Changing a minibinder against a PqqD family protein

The starting design was a helical minibinder of 72 residues that sat with its first two helices against the strands of a PqqD family protein. All structures and binding effects described here were computed, and none was measured in an experiment.

Target sequence, possibly one domain of the protein: MLAMKIEISDEVLFQEVSGETVLLDLASEQYFGLDAVGTRVWQLLGAGASAEAVVETLLEEYEVEREQLAADIDELLGRLAEAGLIRIVDEAGD

Starting binder sequence: SSMKLSEEEQKELRKAAYELKKEMIKKGVSPEDAGYVRLDMLALIHKYGEGNEEFLKEAFEMLEEYKKKLKQ

Predicted structure:
Amino acid sequence: MLAMKIEISDEVLFQEVSGETVLLDLASEQYFGLDAVGTRVWQLLGAGASAEAVVETLLEEYEVEREQLAADIDELLGRLAEAGLIRIVDEAGD
Amino acid sequence: SSMKLSEEEQKELRKAAYELKKEMIKKGVSPEDAGYVRLDMLALIHKYGEGNEEFLKEAFEMLEEYKKKLKQ
């Protein structure tokens, strides 16, 4: 289960525009865009939600199959971590 | 008529926004404040990259206004 702790980088600036999000990483000077669903994920992470909590919340907000949503969220979180915008912390020790 | 910024126009605007951020930092603006100015430009490009030439003009005018403020 996705009980991983997620921390947003202190060096990322973001702004919502038309229900989507533009992100700017001050450390790398790279920018990123999130669509409507990704924007909602970002908001939940900023509020301290775990990956599991993000999935559970979005299941309440969208008509989507759990398995598909969980896979999409997992992929998005992986891309955000690869870009250095978040850090995924393993509850077991790292 | 195009409803979207060309790739070259988007590239040009992004470069101008980056250069503006660098100039702001050189003038003593904090990286965070300068970053938000750049982010404003990136947000406009995102919104209007689906194509409205009137908004292209707005983005370039905003950039020029920030540059003028830096010279003062």

On binder helix 1, R14 lay against target Y31 and hydrogen-bonded to it, while Y18 touched target E29 and K21 formed a salt bridge with that residue. On helix 2, R38 rested on target L24 and held target E29 by both side chain and backbone. Binder L39 nestled among target L13, F14, Q15 and V22, with Y36 on target L13 and L42 on target Y31. Further along, A43 and K47 met target V17, and H46 touched target E20 and V22, hydrogen-bonding to the glutamate.

Each trial changed the best design so far, called the reference, and was compared with it. Residues belong to the binder unless marked as the target's.

Trial 1 combined E32->I, L42->F and H46->R, and in terms of predicted binding it was a step backward. E32 had only grazed target L13 and L26, whereas L42 had rested on target Y31 and H46 had hydrogen-bonded to target E20. Phenylalanine needs more room than leucine, and arginine reaches further than histidine, so either may have upset the fit. The variant could not be placed reliably, leaving its contacts unknown, and the starting design remained the reference.

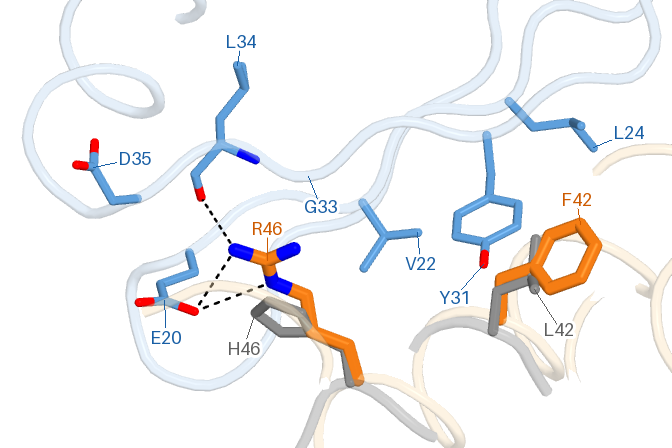
H46->R and L42->F near target E20, V22 and Y31, with old side chains in gray, new ones in orange and target residues in blue. Only one of the repeated predictions is pictured each time, with dashes for its possible hydrogen bonds; the text follows the consensus of the predictions, so the two can differ.

With R14->K, Y36->K, R38->F and L39->Y in trial 2, the binder was predicted to grip the target worse. Phenylalanine could not supply the polar bonds from R38 to target E29, and tyrosine may have crowded the space L39 had filled between target L13 and V22. The lysines replaced side chains that had leaned on target Y31 and L13. No dependable pose emerged to test these explanations, and the set was dropped.

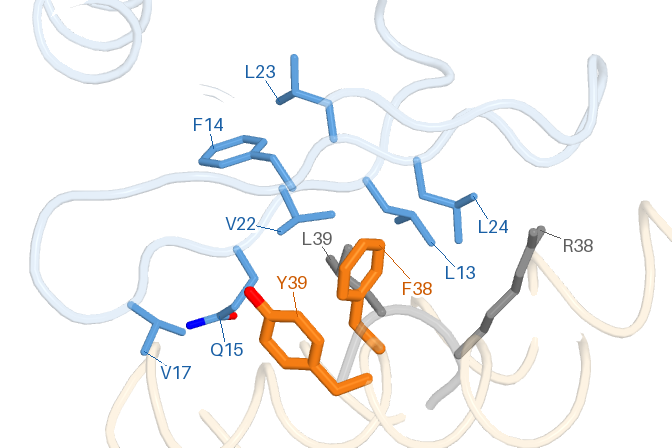
L39->Y and R38->F with target L13, F14, Q15, V22 and L24.

Trial 3 brought Y18->F, E32->D, L39->A and L42->I, a set that underperformed the reference in predicted binding and was discarded. The changes at 18, 32 and 42 were chemically mild, but alanine removed most of the side chain that had reached target L13, F14, Q15 and V22. That loss was a plausible cause, though it was not tested alone and the variant's placement was uncertain.

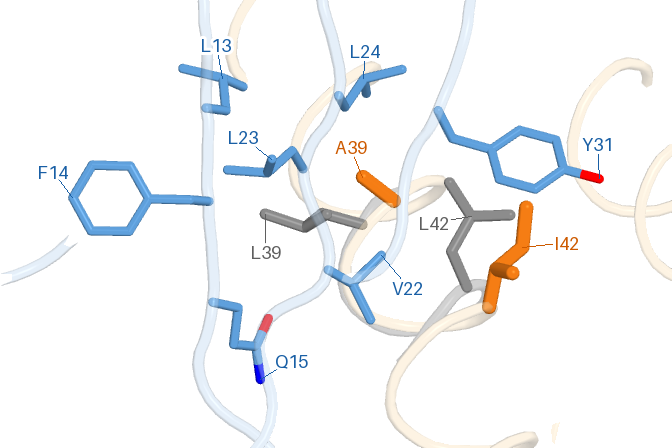
L39->A and L42->I, overlaid on the reference pose, near target L13, Q15, V22 and Y31.

In trial 4, R14->I, H46->F and G49->A made the binder worse at holding the target, according to the prediction. Neither isoleucine nor phenylalanine could reproduce the side-chain hydrogen bonds to target Y31 and E20, while G49 had made no lasting contact. Without a trustworthy model of the complex, the cost could not be traced to one change, and none was kept.

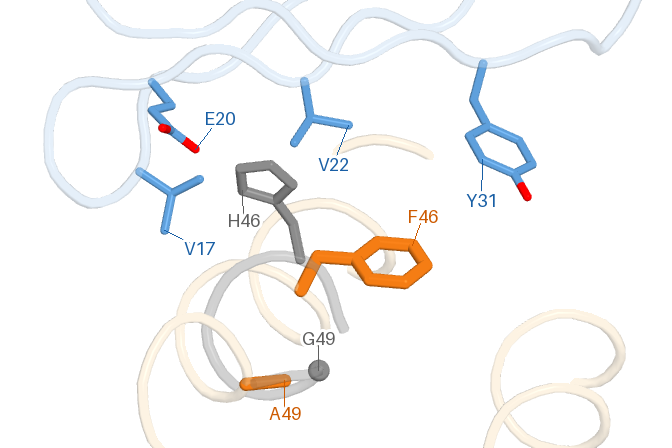
H46->F and G49->A, overlaid on the reference pose, with target V17, E20, V22 and Y31.

Once R14->Q, H46->P and K47->Y were made in trial 5, recognition of the target was expected to deteriorate. The old residues had touched target Y31, E20, V22 and V17; where the new ones sat was unclear. Proline lacks the backbone hydrogen that a helix uses for bonding, so it may have distorted helix 2 as well as removing the bond to target E20. The reference stood.

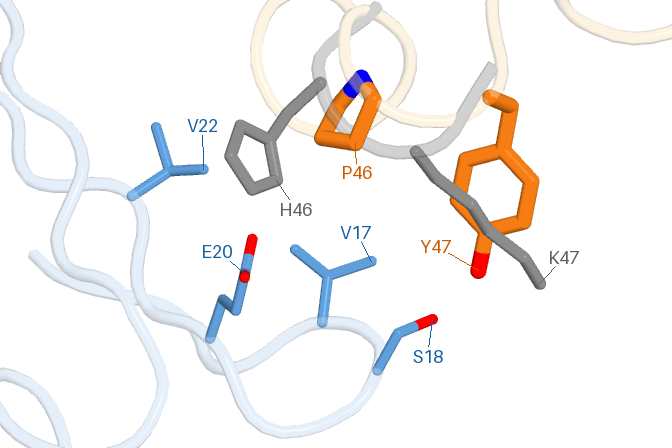
H46->P and K47->Y, overlaid on the reference pose, beside target V17, S18, E20 and V22.

Trial 6 introduced E32->K, H46->F and K47->R, which together were neither a gain nor a loss in predicted binding. K32 settled against target L13, which glutamate had only brushed, and R47 kept the contact with target V17. F46 gave up the hydrogen bond but lay against target E20, V22 and G33. Extra packing may have offset the missing bond. The changes were not carried forward.

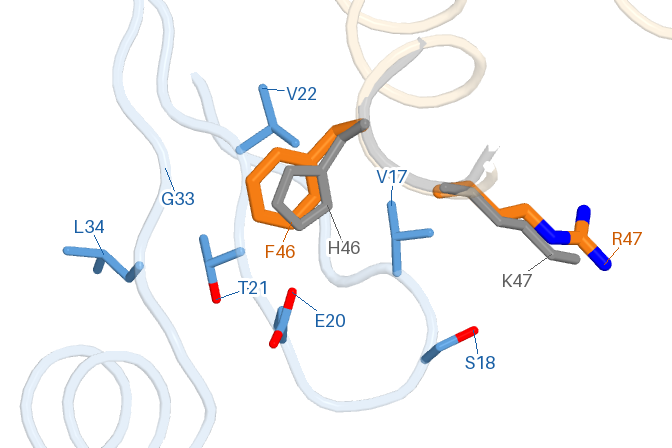
H46->F and K47->R near target V17, E20, V22 and G33.

With R14->Y alone in trial 7, the modelled grip on the target was worse. Arginine had both packed against target Y31 and hydrogen-bonded to it. A stiffer ring may have been a poor substitute within this particular sequence, but the variant had no reliable pose to show why. The starting design was still the reference.

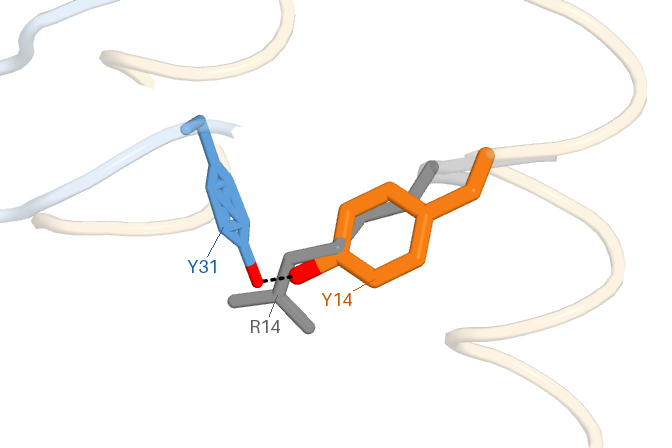
R14->Y beside target Y31.

Trial 9 followed a different position from the trial before it.

Trial 8 tested Y36->A, H46->Y and K47->L, and the set fell short of the reference in computed binding. Alanine removed the ring that had covered target L13, tyrosine put a larger ring at the position facing target E20 and V22, and leucine replaced the lysine on target V17. Lost packing or crowding could have contributed, but the new contacts could not be established, and the set was dropped.

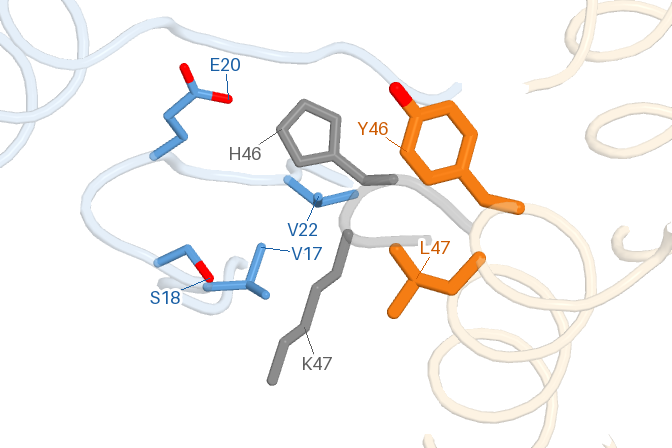
H46->Y and K47->L, overlaid on the reference pose, with target V17, S18, E20 and V22.

In trial 9, K21->M made the binder better at holding the target, according to the prediction. K21 had formed a salt bridge with target E29. Methionine packed against that glutamate instead, and neighboring K22 took over the salt bridge. The likely benefit was that a flexible nonpolar side chain added packing while the target's charge still had a partner. This variant became the reference.

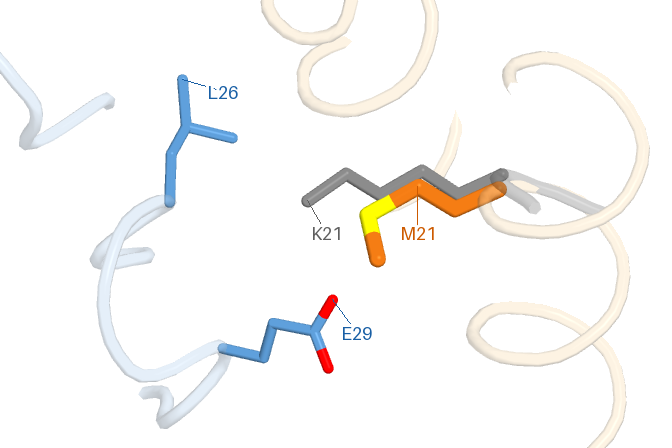
K21->M with target L26 and E29.

Once R14->Y, D40->N and F55->A were made in trial 10, recognition was predicted to improve greatly. Y14 lay against target Y31 without arginine's hydrogen bond. N40 only grazed target Q15, as aspartate had, and position 55 on helix 3 had no lasting target contact before or after. Elsewhere, L42 gained contact with target V22, and E50 came near the like-charged target E20.

The contacts did not readily explain so large a gain. R14->Y had hurt on its own in trial 7, so its effect may have depended on M21, N40 or A55, or the other changes may have outweighed it. All three changes entered the new reference.

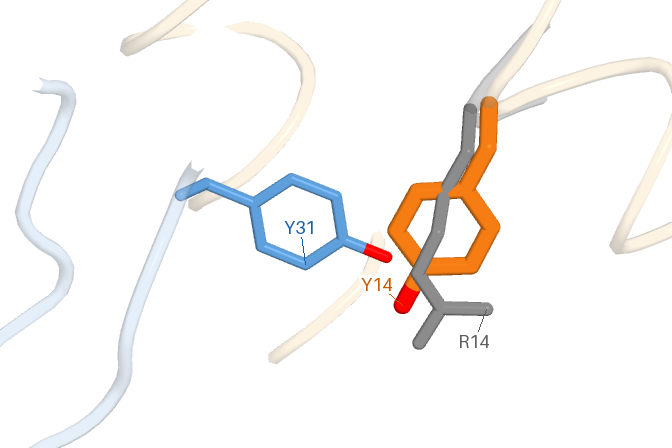
R14->Y and target Y31.

Trial 11 combined Y14->L, M21->F, L42->F and H46->K, a large step backward in terms of predicted binding. L14 still touched target Y31, F42 still met target V22 and Y31, and K46 formed a salt bridge with target E20 where histidine had hydrogen-bonded. However, F21 left target E29 and merely brushed target L26, while Y18 lost its hold on target E29 and K22 lost its salt bridge. Helix 1 had apparently loosened, and new contacts from R38 to target E29 and from L39 to target L23 did not compensate. The reference was retained.

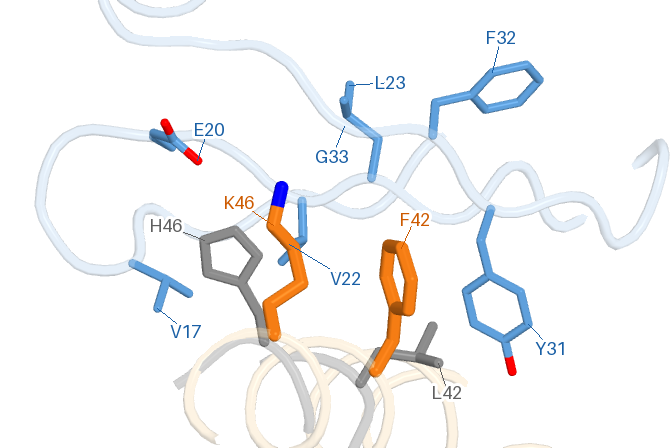
L42->F and H46->K among target V17, E20, V22 and Y31.

With M21->E, Y36->H, R38->F and L42->H in trial 12, the binder was expected to grip far worse. Glutamate put a negative charge at a position facing target E29, and phenylalanine removed the hydrogen bond from R38 to that residue's backbone. The histidines brought more polar rings to positions that had covered target L13, V22 and Y31. Any of these could have hurt, but the pose was too uncertain to tell, and none was kept.

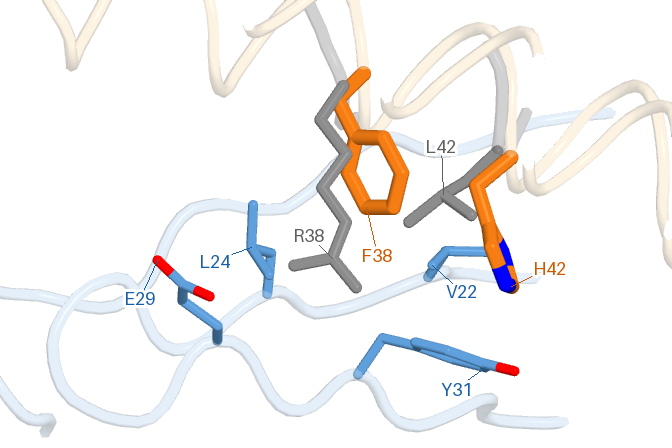
R38->F and L42->H near target V22, L24, E29 and Y31.

Trial 13 made the single change K22->N, which underperformed the reference by a wide margin in predicted binding. Lysine had lain along target E29 and paired with its charge, whereas the shorter, neutral asparagine made no persistent contact. M21 also lost target E29 and E50 lost a hydrogen bond to target S18, although A43 gained target V17. This suggested that K22 helped seat its neighbor as well as supplying a salt bridge. Lysine stayed.

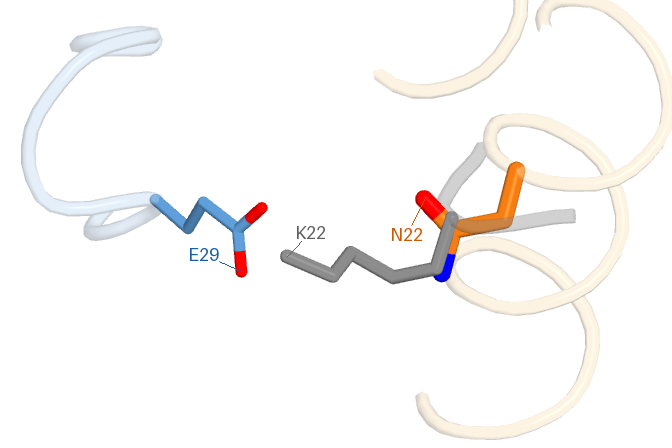
K22->N beside target E29.

In trial 14, E32->K, M41->I, L44->D and E50->K made the binder better at holding the target, by prediction. E50 had hydrogen-bonded to target S18 but sat near the negative target E20, and K50 turned that likely repulsion into a salt bridge. K32 packed against target L13, as in trial 6, and H46 gained contact with target V22. Positions 41 and 44 had no steady target contact in either form. The charge reversal at 50 was an appealing explanation, though no variant isolated it. All four changes passed into the reference.

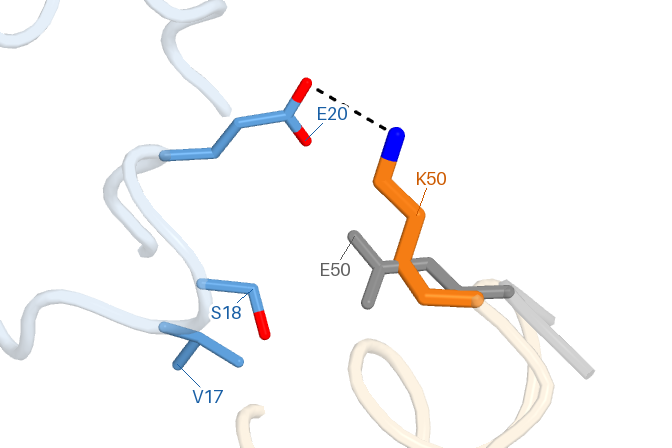
E50->K with target V17, S18 and E20.

Once K32->A, N40->Q and A43->G were made in trial 15, recognition was predicted to deteriorate sharply. Alanine lacked the long chain that K32 had laid on target L13. N40 had only skimmed target Q15, and A43 target Q15, V17 and V22, but glycine tends to destabilize helices and may have weakened helix 2. The variant could not be positioned with confidence, so the cause remained open and the reference stood.

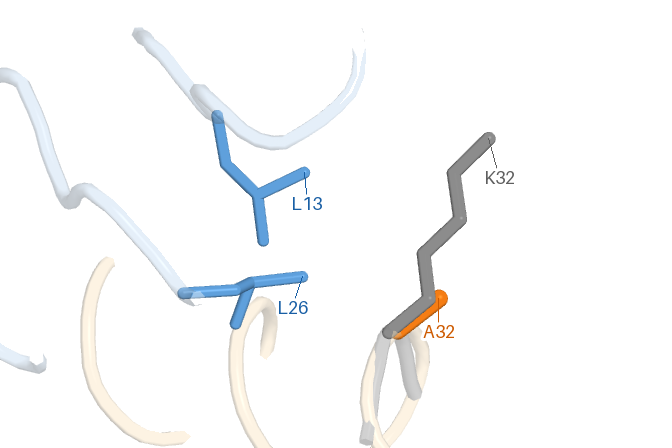
K32->A, overlaid on the reference pose, near target L13 and L26.

Trial 16 tested L39->I, which was a step backward in modelled binding. Isoleucine kept the contacts with target L13, F14, V22 and L24 but exchanged target Q15 for target L23. It has the same size as leucine and branches closer to the backbone, so this site seemed sensitive to shape as well as to nonpolar character. Leucine was retained.

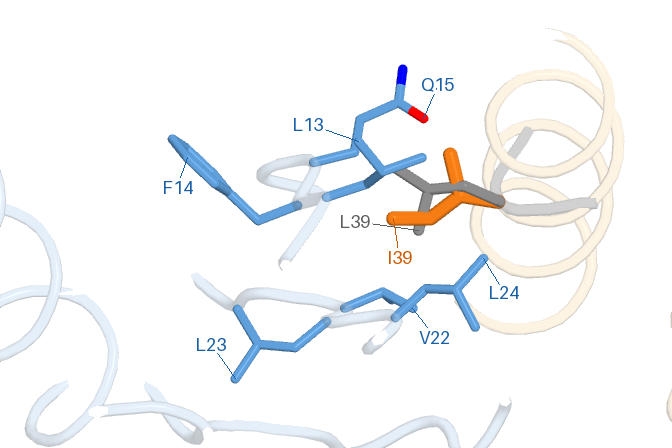
L39->I among target L13, F14, Q15, V22, L23 and L24.

With Y14->W in trial 17, the binder was predicted to grip the target worse. Both rings packed against target Y31, so the contacts did not explain the difference. The larger tryptophan found no additional partner, and tyrosine stayed.

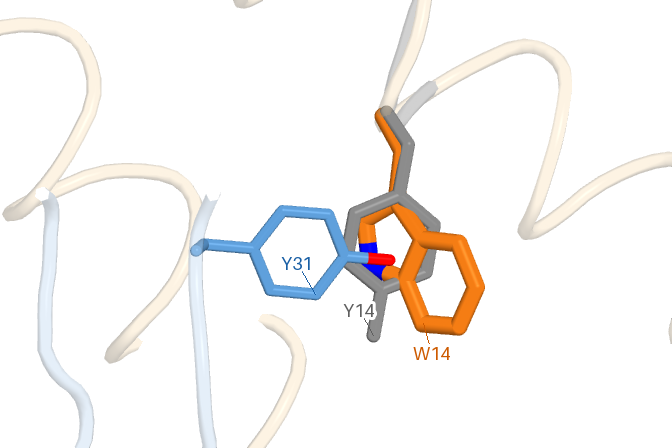
Y14->W beside target Y31.

The best design overall came from trial 14 and carried R14->Y, K21->M, E32->K, D40->N, M41->I, L44->D, E50->K and F55->A. It was predicted to bind far better than the starting design, and its interface was modelled with confidence.

Final binder sequence: SSMKLSEEEQKELYKAAYELMKEMIKKGVSPKDAGYVRLNILADIHKYGKGNEEALKEAFEMLEEYKKKLKQ

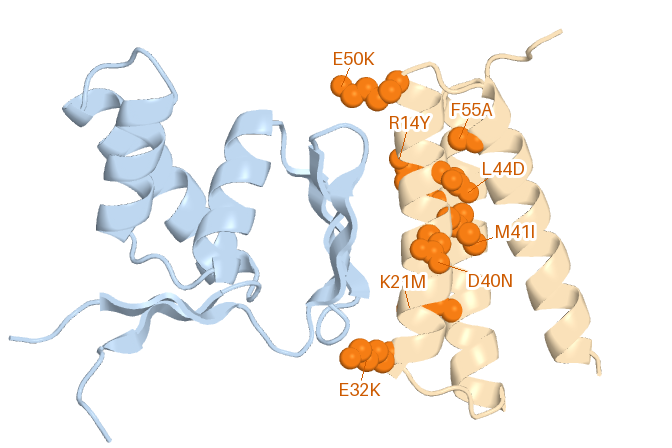
The whole final complex, with the target in pale blue, the binder in pale orange and side chains that differ from the start as orange spheres.

For this target, the predictions favored nonpolar packing across the strands, with a positive partner for each of two glutamates. Leucine suited binder position 39, among target L13, F14, Q15, V22 and L24. Around it, K32 and Y36 covered target L13, Y14 and L42 met target Y31, and K47 rested on target V17, although tyrosine at 14 was favored only in company with other changes. Target E29 was best served by lysine at 22, methionine at 21, and hydrogen bonds from Y18 and R38. Target E20 was paired with histidine at 46 and lysine at 50.

Single changes argued against a short neutral residue at 22, isoleucine at 39 and tryptophan at 14. With less certainty, because they came in groups, the predictions also disfavored phenylalanine at 38, an acid or bulky ring at 21, an acid at 50, rings at 42, and new proline or glycine residues within helix 2.